Mutations in a nanobody modeled against a Cyanobium response regulator

The target is a response regulator, or possibly one domain of it, from an unclassified Cyanobium.

Target sequence: MSGHQKHLSVAVVDDDPRIRELLALELADLGSTATVYASAEELLVDPQCPGFDLLLLDLVLPGIDGFKALQRLRAKGHQGQIVIISANWNLGRSQQLIAAGANDYIVKTSLLEQLPELLANLLPGLKPCPGQERALQSA

The binder is a nanobody (VHH) of 113 residues, with the starting sequence: DVQLVESGGGLVQPGGSLRLSCAASESISSFYVMAWYRQGPGEQRELVAVITRRGNTVYADSVKGRFTISRDNAKNMVYLLMSNLRPEDTAVYYCNRFYSPPWGQGTQVTVSS

The predicted pose of the binder on its target:
């Protein structure tokens, strides 16, 4: 069977428009589609929200922060994967987020590098994006 | 610890061009994200341009279409090509890893009318 690439629907919630643009570009290179939100409020009211395969949710947001958004999503029965992203690592915060139903907690400095493995490990049957490069092997 | 040294700044007339350089003490291929920031007089430091290992770039709105970030992994260099410079581009420019203090000395760019 030649069904090599599974298209993922990804939500990115971050109040920094540069982070939203960067993640959208990196996800597109990996064969996934990003829908971006400047706030958790925008995500939570969007009828599309239940359909995302993955939510990349910034922890520090104005208004409803990432922790409260996570709680609301799980309370509403959201079944998709939720990965919390943050500028700074905090072990105690990581444990709280996982206990509240996050699938992972990743520092933004590491997130972009980890995206291929993150996508592959979260969704069964996900295959490498066609843009995954021989250039990495020639270095 | 990696050291990043900025250079290439100077005095330039409006409409002019400059290329800033950022030399790293070790291979930049190990840094997925590299960025340029700037800080004008009395202002907070702002992110100007970002480049990832995949070659994706993001720019502040104020510099889109005029500035180009690039990286040369073989030379351990990151560049910022600035064209059509304006007085408001006057600032100290810093190279750094994304979300990664501390900051170096930077390189001064002055655009005088």
């Amino acid at each position: 069977m030649s069904g090599h690439q599974k298209h993922l629907s990804v939500a990115v919630v971050d109040d920094d428009p540069r982070i939203r643009e960067l993640l959208a570009l990196e996800l597109a290179d990996l064969g996934s589609t990003a829908t971006v939100y400047a706030s958790a409020e925008e995500l939570l009211v969007d009828p599309q929200c239940p359909g995302f395969d993955l939510l990349l949710l910034d922890l520090v947001l104005p208004g409803i922060d990432g922790f409260k958004a996570l709680q609301r999503l799980r309370a509403k029965g959201h079944q998709g994967q939720i990965v919390i992203i943050s500028a700074n690592w905090n072990l105690g915060r990581s444990q709280q987020l996982i206990a509240a139903g996050a699938n992972d907690y990743i520092v933004k400095t590491s997130l972009l590098e980890q995206l291929p493995e993150l996508l592959a490990n979260l969704l069964p049957g996900l295959k490498p994006c066609p843009g995954q490069e021989r250039a990495l092997q020639s270095a | 610890d990696v050291q990043l040294v900025e250079s290439g700044g100077g005095l330039v007339q409006p409409g002019g061009s400059l290329r800033l350089s950022c030399a790293a003490s070790e291979s930049i291929s190990s840094f997925y994200v590299m960025a340029w920031y700037r800080q004008g007089p009395g202002e907070q430091r702002e992110l100007v341009a970002v480049i990832t290992r995949r070659g994706n770039t993001v720019y502040a709105d104020s510099v889109k279409g005029r500035f180009t970030i690039s990286r040369d992994n073989a030379k351990n260099m990151v560049y910022l090509l600035m064209s059509n410079l304006r007085p408001e581009d006057t600032a100290v420019y810093y190279c750094n890893r994304f979300y990664s203090p501390p900051w170096g000395q930077g390189t001064q760019v002055t655009v005088s009318s």

The site is mostly helical, covering target residues from R18 to L30 and from K108 to P116, with D16, A87 and N88 in loops. Numbering is sequential along each chain, not by an antibody scheme. All structures and binding outcomes here are computed, and none is measured. Each candidate carries mutations made in the best design so far, the incumbent, and is compared with it.

(1) The binder's CDR2 receives T to N at position 52 and R to N at position 54. T52 hydrogen-bonds to target E26 and packs against it and L22, while R54 forms a salt bridge with E26 and touches L30. The predicted binding verdict is strongly unfavorable. No reliable pose emerges. Disturbing two partners of one carboxylate is a plausible cause, though their shares cannot be separated.

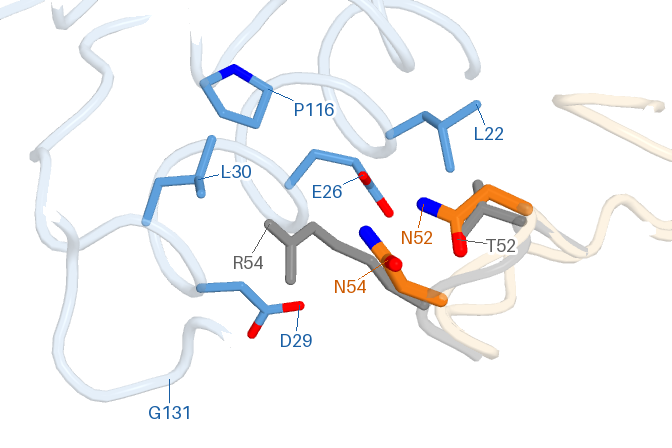
T to N at 52 and R to N at 54, overlaid on the earlier pose near L22, E26 and L30, with old side chains gray, new ones orange and target residues blue. Dashes in these pictures mark polar contacts in a single prediction; the text goes by what most predictions agree on, which may be fewer bonds.

(2) Y to R at position 32, in CDR1, is paired with T to R at position 52. Both original residues hydrogen-bond to target E26, and Y32 also lies against L112 and E113. The computed result is a loss of binding relative to the incumbent. The complex is not confidently placed, suggesting that positive charge near the acidic residues is not enough.

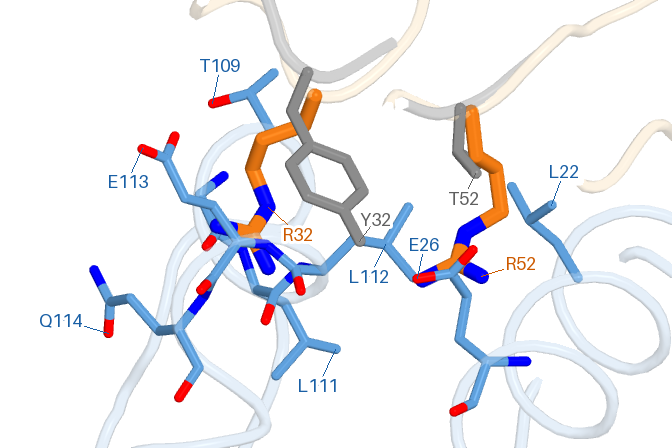
Y to R at 32 and T to R at 52, overlaid on the earlier pose near target L22, E26, L112 and E113.

(3) CDR2 takes N to S at position 56 and V to I at position 58. N56 hydrogen-bonds to target E26 and D29 and touches L25; V58 sits against R18, E21 and L22. The predicted verdict is severe impairment. No dependable pose is found. Serine may fall short of the acids, or isoleucine may crowd the helix.

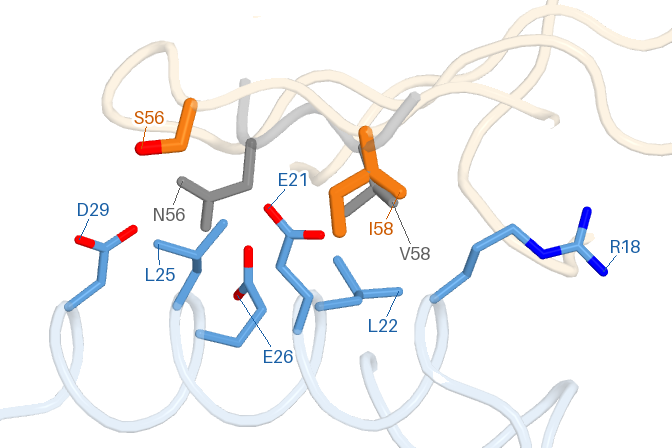
N to S at 56 and V to I at 58, with target R18, E21, L22, E26 and D29.

(4) V to E at position 58 replaces the valine resting on target R18, E21 and L22. Predicted binding moves sharply downward. The model cannot settle on a pose. Although glutamate could in principle pair with R18, it probably suits a snug spot beside E21 and L22 poorly.

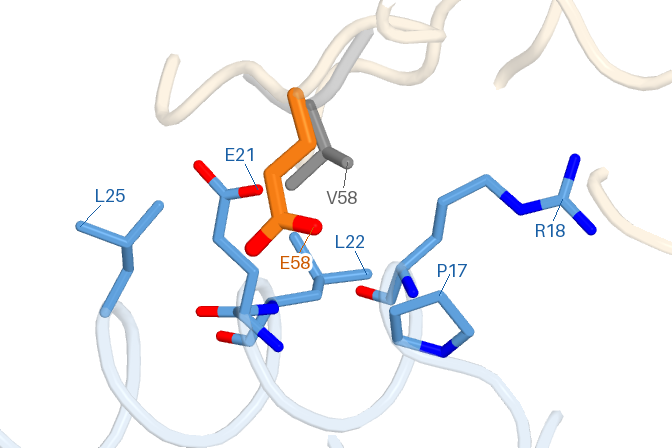
V to E at 58, overlaid on the earlier pose near target R18, E21 and L22.

(5) Y to V at position 32 removes the tyrosine that contacts target E26, L112 and E113. The model expects binding to fall. With the pose uncertain, the cause is unclear, although valine may fit this part of the loop less well.

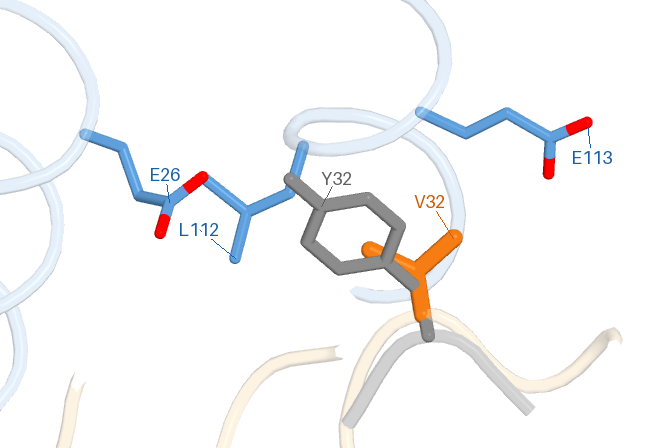
Y to V at 32, with target E26, L112 and E113.

(6) T to L at position 57 alters a CDR2 residue that only grazes target L25. The modeled complex suggests tighter binding, and the candidate becomes the incumbent. Leucine makes the same marginal contact, so the contacts do not explain the gain.

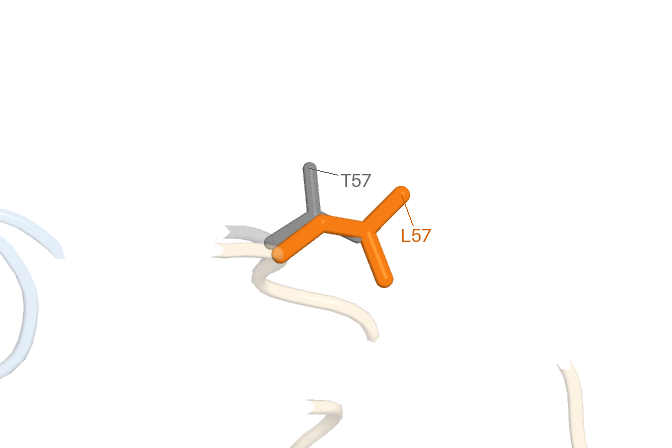
T to L at 57, with no target residue close enough to be drawn.

(7) F to W at position 98 enlarges a CDR3 residue now packed against target I19, L22, K108, T109 and L112. The predicted verdict is unfavorable. Tryptophan keeps the first three contacts and loses T109 and L112, perhaps because the larger ring fits less readily between the helices.

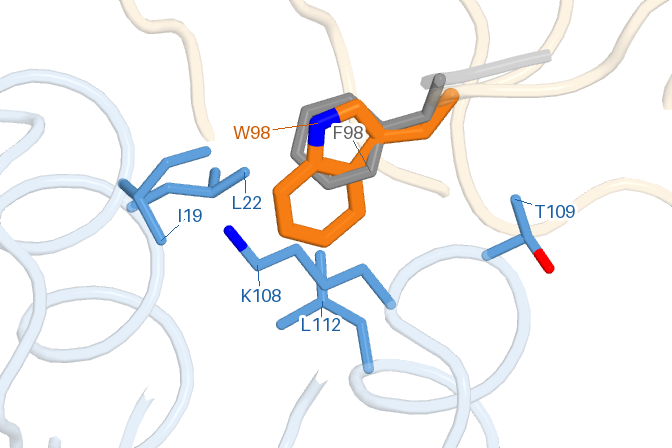
F to W at 98, with target I19, L22, K108, T109 and L112.

(8) Y to A at position 59 truncates a CDR2 residue that just brushes target R18. The computed result is weaker binding than the incumbent's. That faint contact persists, leaving the loss unexplained; the ring may support the nanobody's own structure.

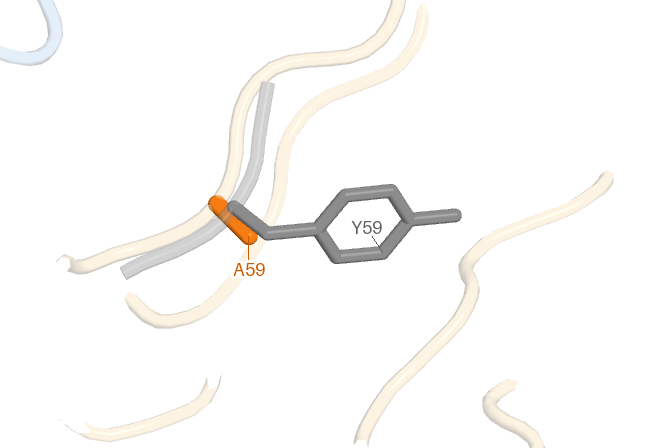
Y to A at 59, with no target residue close enough to be drawn.

(9) Y to K at position 32 puts a flexible cation in place of the ring touching target E26, L112 and E113. If it is introduced, the model predicts major impairment. No credible pose remains. Despite the neighboring glutamates, a charged group may be unwelcome so near L112.

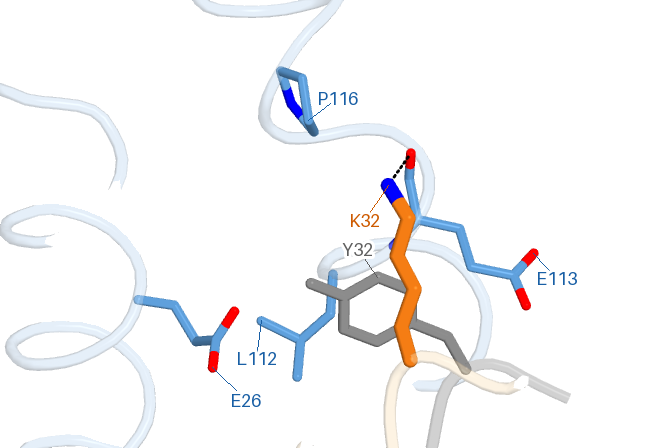
Y to K at 32, with target E26, L112, E113 and P116.

(10) F to L at position 98 exchanges the ring contacting target I19, L22, K108, T109 and L112 for an aliphatic group. The direction of predicted binding is upward, and the mutation is carried forward. Leucine touches only I19, K108 and T109. Together with the tryptophan result, this suggests that a compact fit matters more here than breadth of contact.

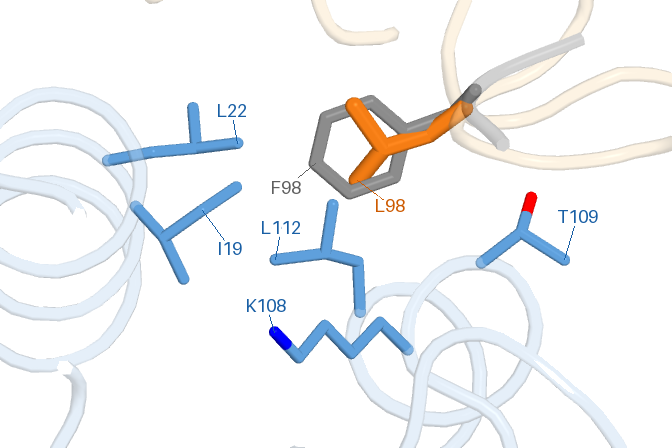
F to L at 98, with target I19, L22, K108, T109 and L112.

(11) V to A at position 58 shortens the side chain lying on target R18, E21 and L22. Binding is expected to fall steeply. The nanobody has no well-defined placement. Since alanine adds neither charge nor bulk, valine's own packing is probably needed.

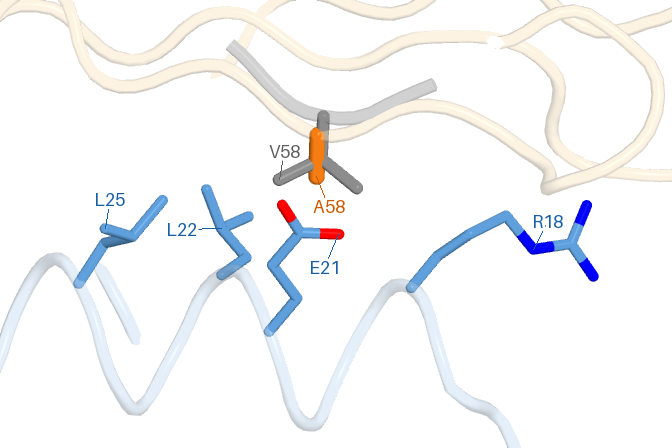
V to A at 58, with target R18, E21, L22 and L25.

(12) V to P at position 58 accompanies Y to N at position 99, in CDR3. V58 packs against target R18, E21 and L22, while Y99 now hydrogen-bonds to D16 and touches A87. Modeling suggests much looser binding. No pose is trustworthy. The loss resembles those of other position 58 variants, but either mutation could contribute.

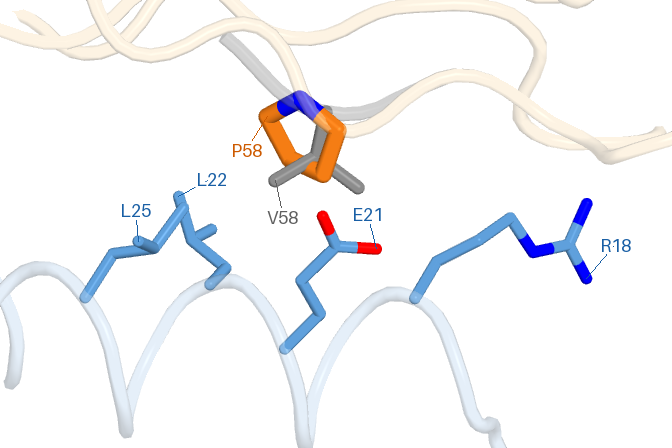
V to P at 58, overlaid on the earlier pose near target R18, E21, L22 and L25.

(13) T to N at position 52, this time alone, replaces a threonine that hydrogen-bonds to and packs against target E26. The predicted verdict is heavily unfavorable. Again the pose is unresolved. Asparagine can also donate hydrogen bonds, so threonine's short, branched shape probably matters.

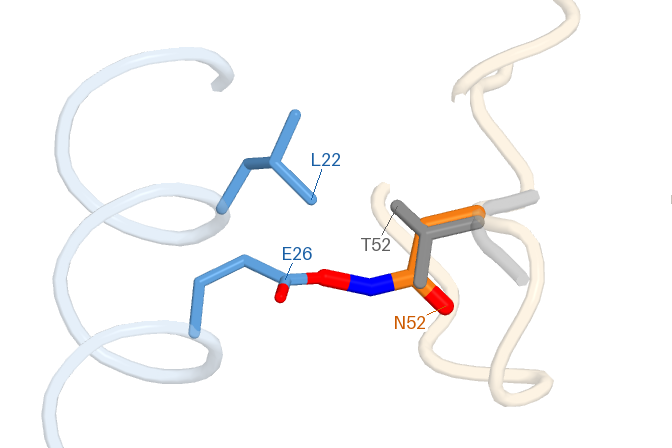
T to N at 52, with target L22 and E26.

(14) Y to F at position 32 is combined with the reversion L to F at position 98. Y32 hydrogen-bonds to target E26 and contacts L112 and E113; L98 touches I19, K108 and T109. The result is a predicted loss of binding. F32 keeps L112 and E113 but not E26, F98 meets I19, L22 and K108, and binder Y99 leaves target A87. Undoing the earlier leucine gain could account for this, so the missing hydroxyl cannot be singled out.

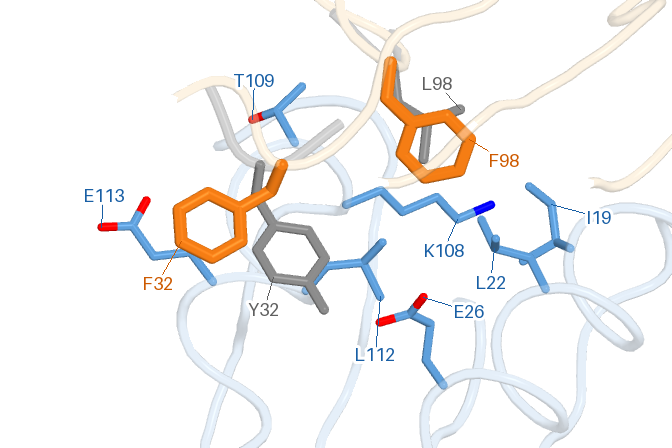
Y to F at 32 and L to F at 98, with target I19, L22, E26, K108, L112 and E113.

(15) CDR3 receives Y to D at position 99 and S to Y at position 100. Y99 contacts target D16 and A87, whereas S100 has no persistent partner. The predicted verdict is improvement, and both mutations enter the incumbent. D99 keeps A87 without the hydrogen bond to D16, and Y100 packs against T109, which binder L98 no longer touches. Binder R53 also gains a salt bridge with target E113. The new packing and ion pair may help, but neither mutation can be credited alone.

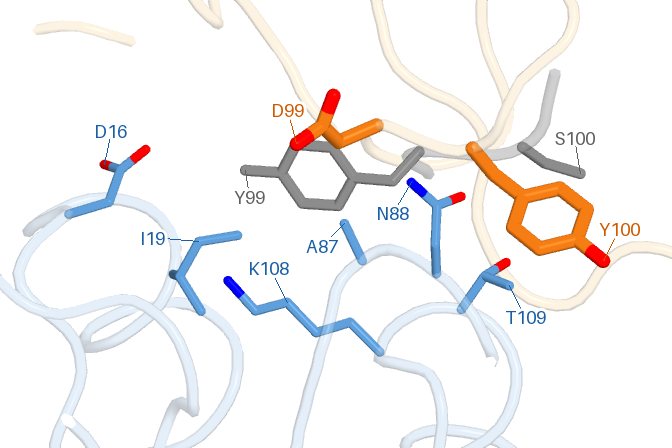
Y to D at 99 and S to Y at 100, with target D16, A87, N88, K108 and T109.

(16) V to A at position 33 trims a CDR1 residue packed against target T109 and L112. Computed binding heads far downward. Alanine retains only a glancing contact with L112, suggesting that valine's methyl groups fill an important space.

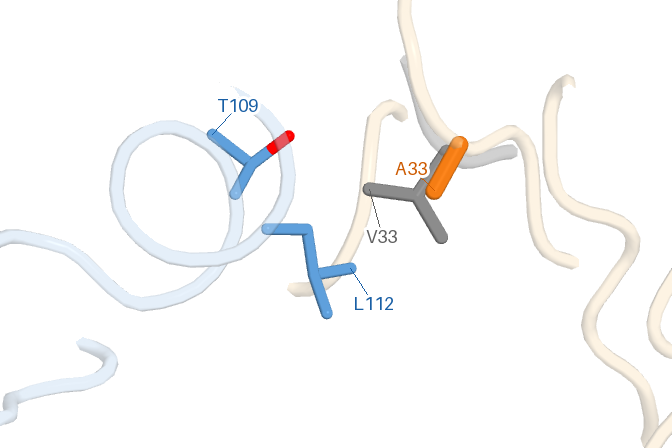
V to A at 33, with target T109 and L112.

(17) S to T at position 30, in CDR1, joins V to K at position 58. S30 makes no lasting contact, while V58 lies against target R18, E21 and L22. The model expects binding to drop greatly and offers no firm pose. Lysine, long and charged beside R18, is the likelier cause, although it is not tested alone.

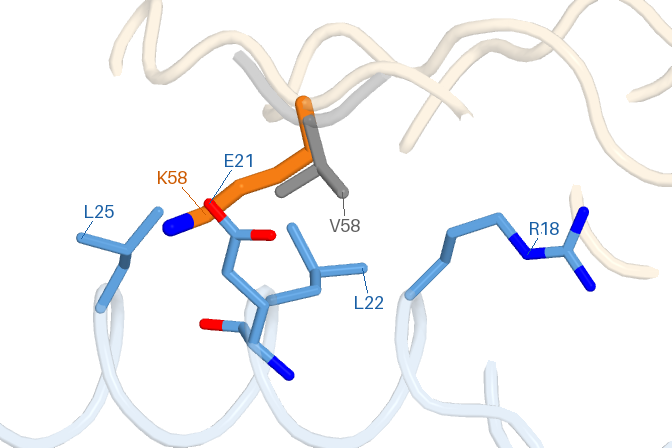
V to K at 58, overlaid on the earlier pose near target R18, E21, L22 and L25.

(18) Y to P at position 32 replaces the tyrosine that hydrogen-bonds to target E26 and packs against L112 and E113. The modeled complex suggests essentially unchanged binding, and the incumbent stays. Proline keeps L112 and E113 while giving up E26, so neither that hydrogen bond nor an aromatic ring appears essential. The contacts do not show why proline is tolerated when valine is not.

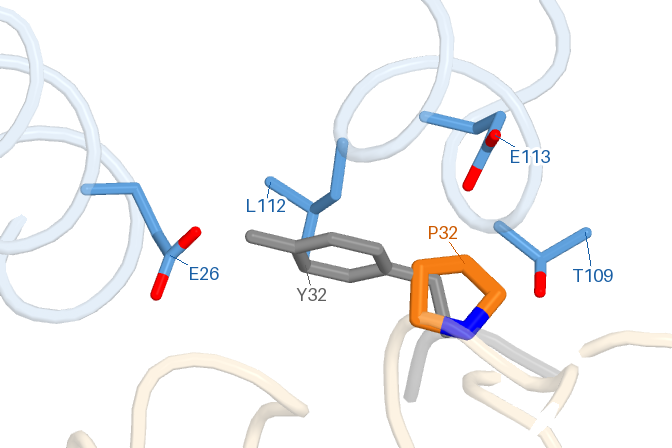
Y to P at 32, with target E26, T109, L112 and E113.

The best design is candidate 15, carrying T to L at 57, F to L at 98, Y to D at 99 and S to Y at 100. Its interface is confidently modeled, and its predicted binding is far better than that of the starting design.

Final sequence: DVQLVESGGGLVQPGGSLRLSCAASESISSFYVMAWYRQGPGEQRELVAVITRRGNLVYADSVKGRFTISRDNAKNMVYLLMSNLRPEDTAVYYCNRLDYPPWGQGTQVTVSS

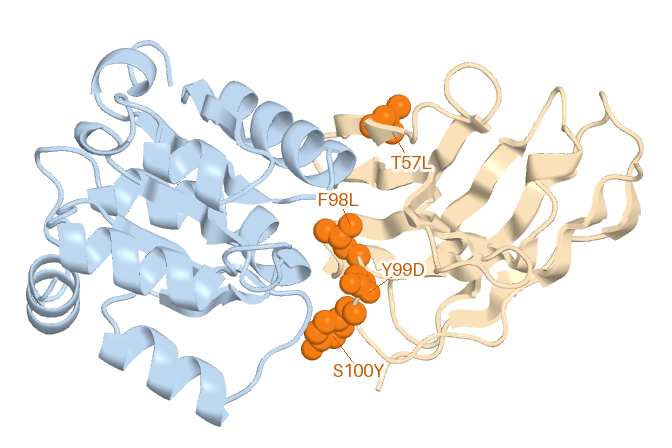
The whole final complex, with the target pale blue, the binder pale orange and side chains that differ from the start as orange spheres.

The predictions favor a binder that surrounds target E26 with polar partners: a short hydroxyl side chain at binder position 52, arginine at 54 and asparagine at 56, the last two also reaching target D29. Of these, only T52 is tested alone. Binder E46 and R53 form salt bridges with target R18 and E113, and the L47 and R97 backbones hydrogen-bond to target R18 and T109, although these positions are not varied.

The predictions also favor closely fitted nonpolar groups: valine at binder position 58 against target R18, E21 and L22, valine at 33 against T109 and L112, and leucine in preference to an aromatic ring at 98 against I19 and K108. Position 32 accepts tyrosine or proline against target L112 and E113. Binder D99 and Y100 are favored as a pair, as are L57 and Y59 individually despite little contact. They disfavor shrinking either valine, placing charge at 32 or 58, and substituting asparagine at 52. On this surface, a nearby opposite charge appears to be no substitute for fit.